Student: The target is a DUF2285 domain-containing protein from Roseitalea: MRAYRDLAPTDEMLTGYDRRCFKLYIMLIDADDAGVPWDDSYPHLFDEPIGAHRQQAERRHRSHLHRARWMTAAGYRQLL

The starting nanobody, numbered straight along its chain, is: EVQLVESGGGLVQAGGSLRLSCVASGIGASLNSMAWYRQPPGNERDWVATILPSGIFYADSVKGRFTVSRDNAKNTLYLQMNSLEPEDTATYYCWDYARKIWGQGTLVTVSS

Predicted structure:
């Protein structure tokens, strides 16, 4: 069973899922800032091999990275 | 100009340990986002481990046996390799993600 959803939330408010993903979000941002190819980091970050479903893995990575970036820009205010 | 130099490779018996070093030299050298790769004889270069500001992650084949660490005062990245197996035989390279440079490599040979 996958530990993570296919797509990250798009809600305006932080969700319970987001709160469980804080470490993932930080690592996604760090890896992206460093230029780590998504498919080098993906199996470790999502605890899931890429396998035959490469497009799905790439979408999962991209959506969670987008959500992570939203966290640093806006969502963090909901934790103050 | 930043350069990376690996050292610490050698011949070791299976079950043994080695510590590799990757020294970064040059103006502006930093070790914020680095990786270890290895190239077994006659094979492609394989990812071993990555260190980022937020954490360190490892390939499944080395998890629990290898440990990456960093000494920023010495601009040195380390790879501690324990419980070595013949399959770990390879030339080991460090990689700087930000500068896109490789070191020259250090050879590790694990005898059975």

Tutor: Every structure here is computed, and each effect on binding reflects a model's judgment of the predicted interface rather than a measurement.

Student: What does L31V/G55W do?

Tutor: It ranks far higher and becomes the parent sequence. In CDR2, G55 only grazes target M27, whereas W55 hydrogen-bonds to that residue's backbone and packs against target M27, H44 and L45, all in helices. Binder S54 loses some packing on target D30, and position 31 in CDR1 makes no steady contact either way. The broad tryptophan ring is the likelier contributor, though the swaps come together.

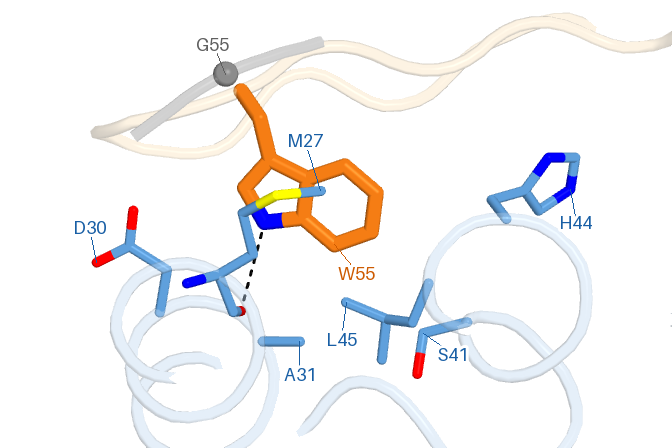
G55W near target M27, H44 and L45, with the old side chain gray, the new one orange and the target blue. In every panel, a dashed line is a polar contact in that particular model; a bond that most other predictions lack is treated as absent in the text.

Student: What about L52F/S54G?

Tutor: That is a large predicted loss, with no reliable binding pose. In the parent's CDR2, L52 packs against target D30, A31 and V36, and S54 hydrogen-bonds to D30 through both backbone and side chain. Glycine has no hydroxyl to offer, and phenylalanine may be too bulky.

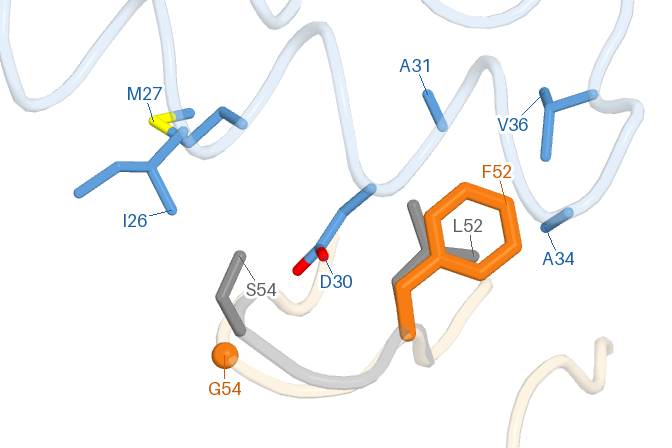
L52F/S54G laid onto the parent's pose, near target D30, A31 and V36.

Student: And S54I/A98V?

Tutor: The mutant ranks far lower and cannot be placed confidently. Isoleucine puts a branched hydrocarbon where serine bonds to the target's D30 carboxylate. A98 in CDR3 only brushes target A34, so I suspect position 54 more.

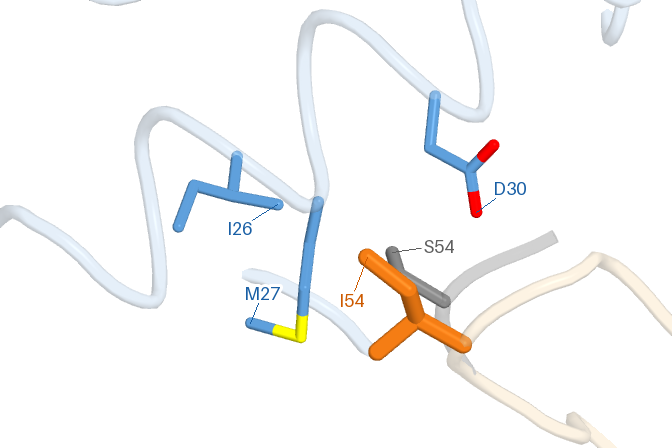
S54I with target I26, M27 and D30.

Student: How does S54D/Y58F fare?

Tutor: The modelled interface deteriorates sharply, leaving no trustworthy pose. Aspartate would bring a negative charge up to target D30, which should repel it. The other swap removes the hydroxyl from a CDR2 residue that hardly reaches target H44.

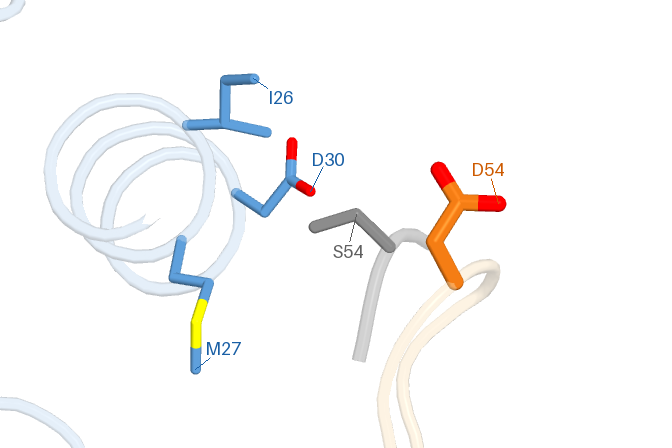
S54D with target I26, M27 and D30.

Student: What happens with S54P/Y58V?

Tutor: It ranks far lower, and its placement is uncertain. Proline has neither a hydroxyl nor a backbone NH to donate to target D30, and it constrains the loop. Losing the ring at binder position 58 may also matter.

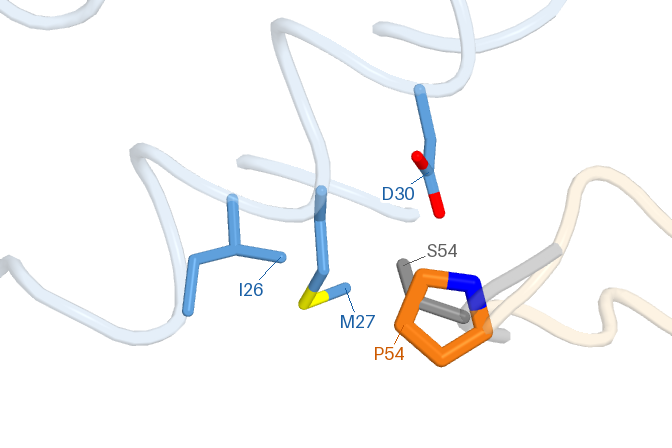
S54P laid onto the parent's pose, near target I26, M27 and D30.

Student: And S33A?

Tutor: The ranking is essentially unchanged, so the parent keeps S33. Either residue at this CDR1 position just skims target A34, suggesting that the hydroxyl contributes little.

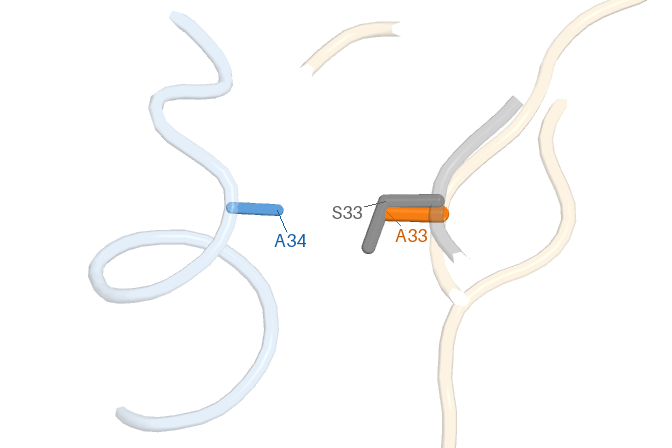
S33A beside target A34.

Student: What does L52F/S54K give?

Tutor: A large predicted loss, without a dependable pose. Lysine might seem a natural partner for target D30, but its long chain may not reproduce serine's close hydrogen bonds. F52 also replaces the leucine that lies against target A31, and could be responsible on its own.

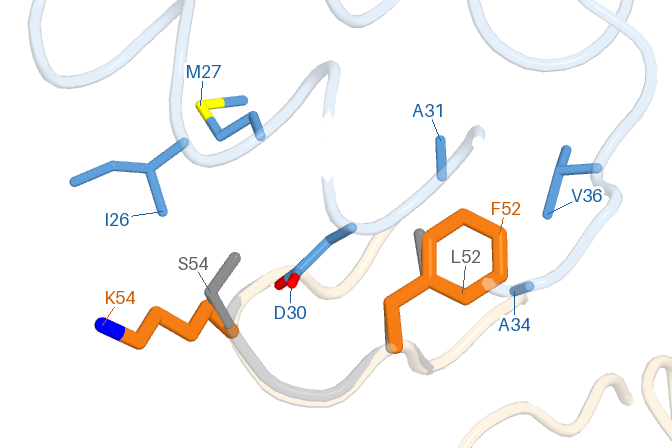
L52F/S54K laid onto the parent's pose, near target D30, A31 and V36.

Student: How about G28N/W55G?

Tutor: The modelled interface deteriorates greatly. Glycine gives up the tryptophan's hydrogen bond and its packing on target M27, H44 and L45. Binder S54 and F57 pick up packing on M27, and S54 gains a backbone hydrogen bond with target K23, but these evidently do not compensate. Position 28 in CDR1 has no steady contact before or after, which strengthens the case for W55.

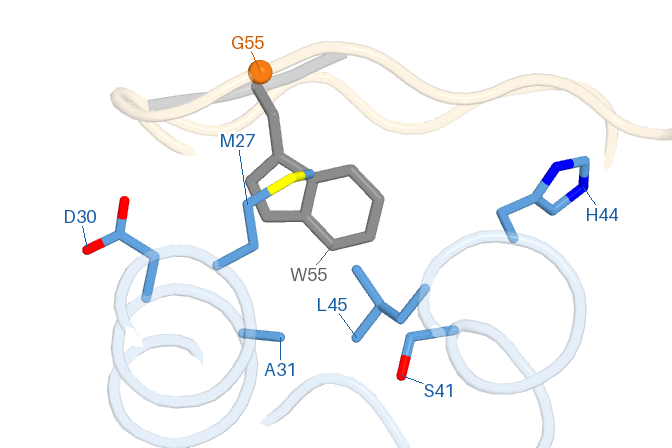
W55G with target M27, H44 and L45.

Student: What of S54N/F57H?

Tutor: This mutant ranks far lower, with no convincing pose. Asparagine can donate hydrogen bonds, but may be too long to meet target D30 as serine does. Meanwhile, F57 in CDR2 packs on target S41 and H44, and histidine offers a smaller, more polar ring.

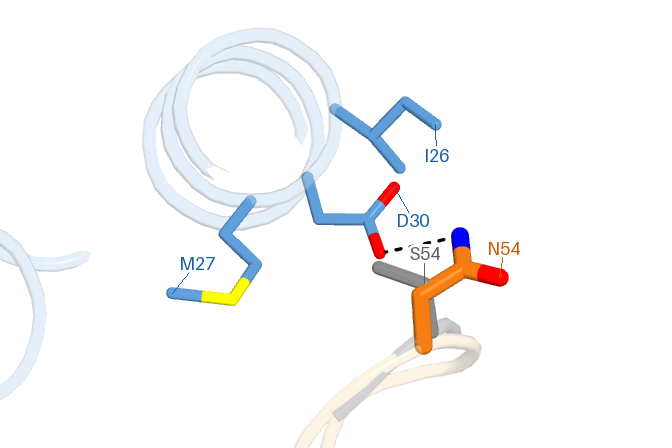
S54N with target I26, M27 and D30.

Student: And F57Y?

Tutor: That is a predicted gain, and Y57 joins the parent sequence. Tyrosine keeps the ring packing on target S41 and H44. Its hydroxyl may suit this fairly polar stretch of helix, but no new hydrogen bond appears to explain the improvement.

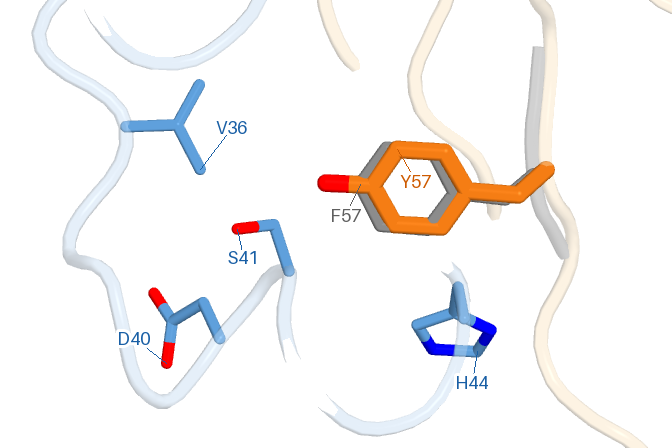
F57Y with target V36, D40, S41 and H44.

Student: What does I56T/A98T do?

Tutor: The modelled interface improves, and both swaps are carried forward. Position 56 in CDR2 has no steady target contact with either residue, and T98 brushes target A34 just as alanine does. The contacts do not explain the gain, and neither swap can be singled out.

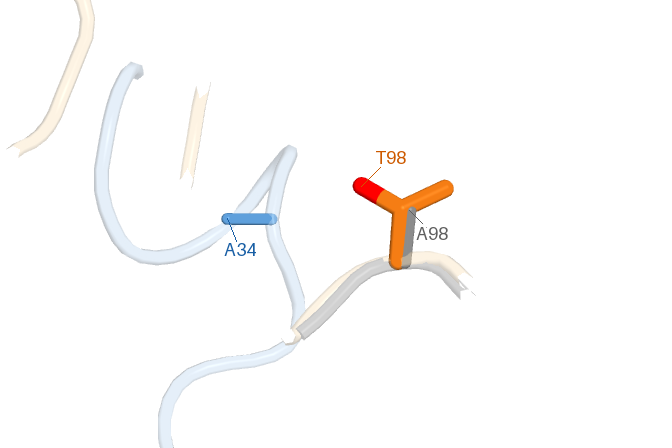
A98T beside target A34.

Student: How does Y57G/Y97D compare?

Tutor: It ranks far lower and has no reliable pose. Binder Y57 rests on target S41 and H44, while Y97 in CDR3 covers target A34 and the loop residue V36. Both rings disappear, and aspartate is probably a poor match for that nonpolar patch.

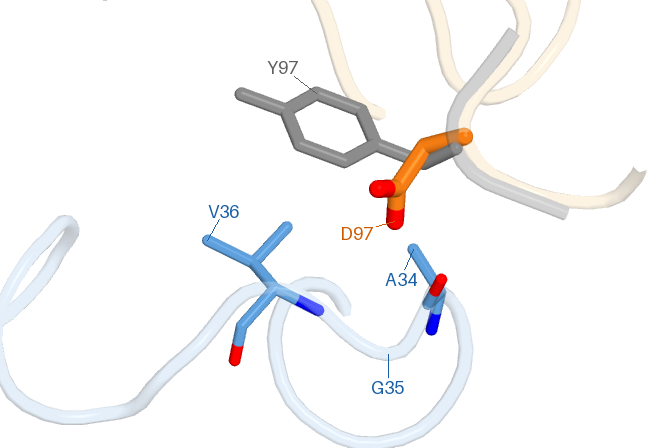
Y97D laid onto the parent's pose, near target A34, G35 and V36.

Student: And Y58I/Y97F?

Tutor: The predicted loss is large. Yet F97 still packs on target A34 and V36, and I58 grazes target H44 as tyrosine does, so the contacts give no explanation. The hydroxyl at binder position 97 may matter, or Y58 may support the shape of CDR2.

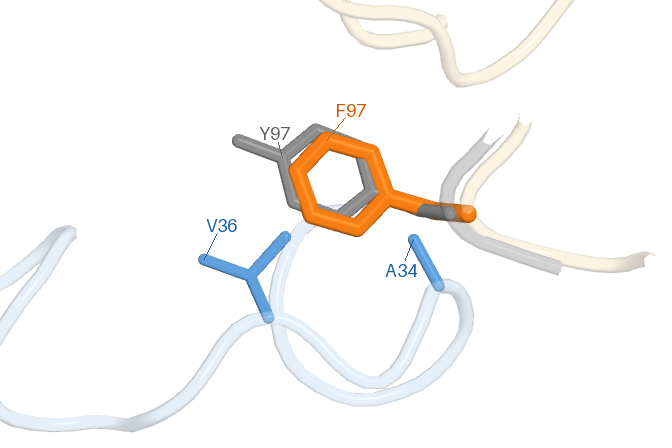
Y97F with target A34 and V36.

Student: What about L52D?

Tutor: The modelled interface deteriorates severely, and no pose is dependable. Here a single swap is responsible. Leucine packs against target D30 and A31, so aspartate probably both sacrifices nonpolar contact and places like charges together.

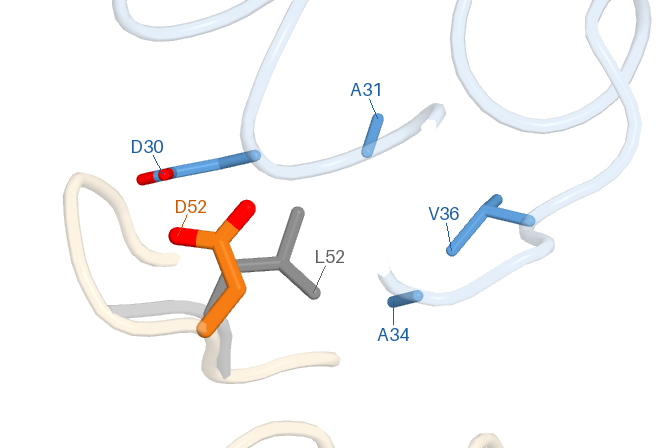
L52D laid onto the parent's pose, near target D30, A31, A34 and V36.

Student: What happens with S33Y/Y97W?

Tutor: It ranks far lower. Binder Y33 now packs on target D33 and A34, W97 adds target P37 to the A34 and V36 that tyrosine covers, and binder T98 settles against A34. The added contact does not account for the loss, though two larger rings might crowd this patch.

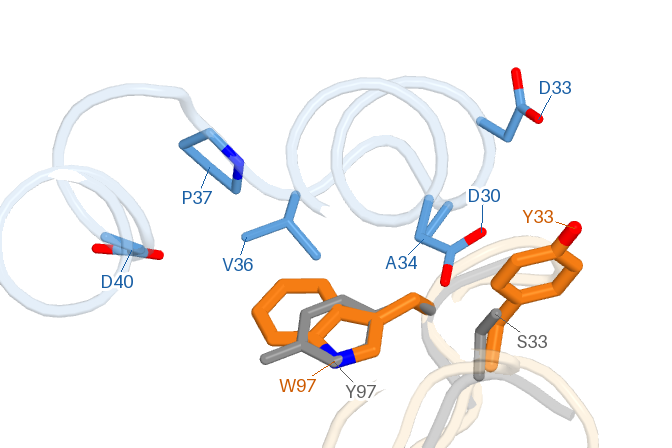
S33Y/Y97W with target D33, A34, V36 and P37.

Student: And P53N/S54A?

Tutor: It brings a large predicted loss, and the pose is uncertain. In the parent, P53 packs on target D30 and probably stiffens CDR2 beside S54. Asparagine relaxes that constraint, while alanine removes the hydroxyl that bonds to D30.

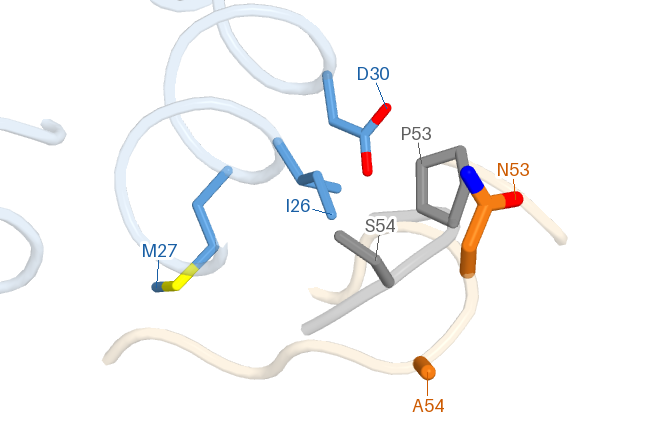
P53N/S54A with target I26, M27 and D30.

Student: Which design ranks highest overall?

Tutor: The one carrying L31V/G55W/I56T/F57Y/A98T, which ranks far above the start and has a confidently predicted interface: EVQLVESGGGLVQAGGSLRLSCVASGIGASVNSMAWYRQPPGNERDWVATILPSWTYYADSVKGRFTVSRDNAKNTLYLQMNSLEPEDTATYYCWDYTRKIWGQGTLVTVSS

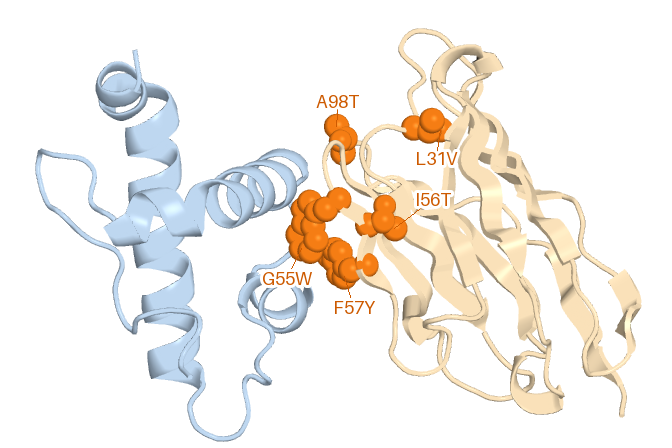
The final complex, with the target pale blue, the binder pale orange and side chains that differ from the start as orange spheres.

Student: So what does this target want from a binder?

Tutor: The predictions favor an interface carried mainly by CDR2. Around target D30 and A31, they favor nonpolar L52 and P53 beside a small hydrogen-bond donor, S54. Every mutant replacing that serine ranks far lower, although each carries a second swap.

They also favor aromatic rings on the neighbouring surface: W55 across target M27, H44 and L45, and tyrosine over phenylalanine at position 57, against target S41 and H44. Framework W47 also packs on H44, and Y97 in CDR3 covers target A34 and V36. The threonines at binder positions 56 and 98 help as a pair, for unclear reasons.

The models argue against negative charge near target D30, stripping away the aromatic rings, and adding bulk at binder positions 33 and 97 together, where more contact comes with a worse predicted interface.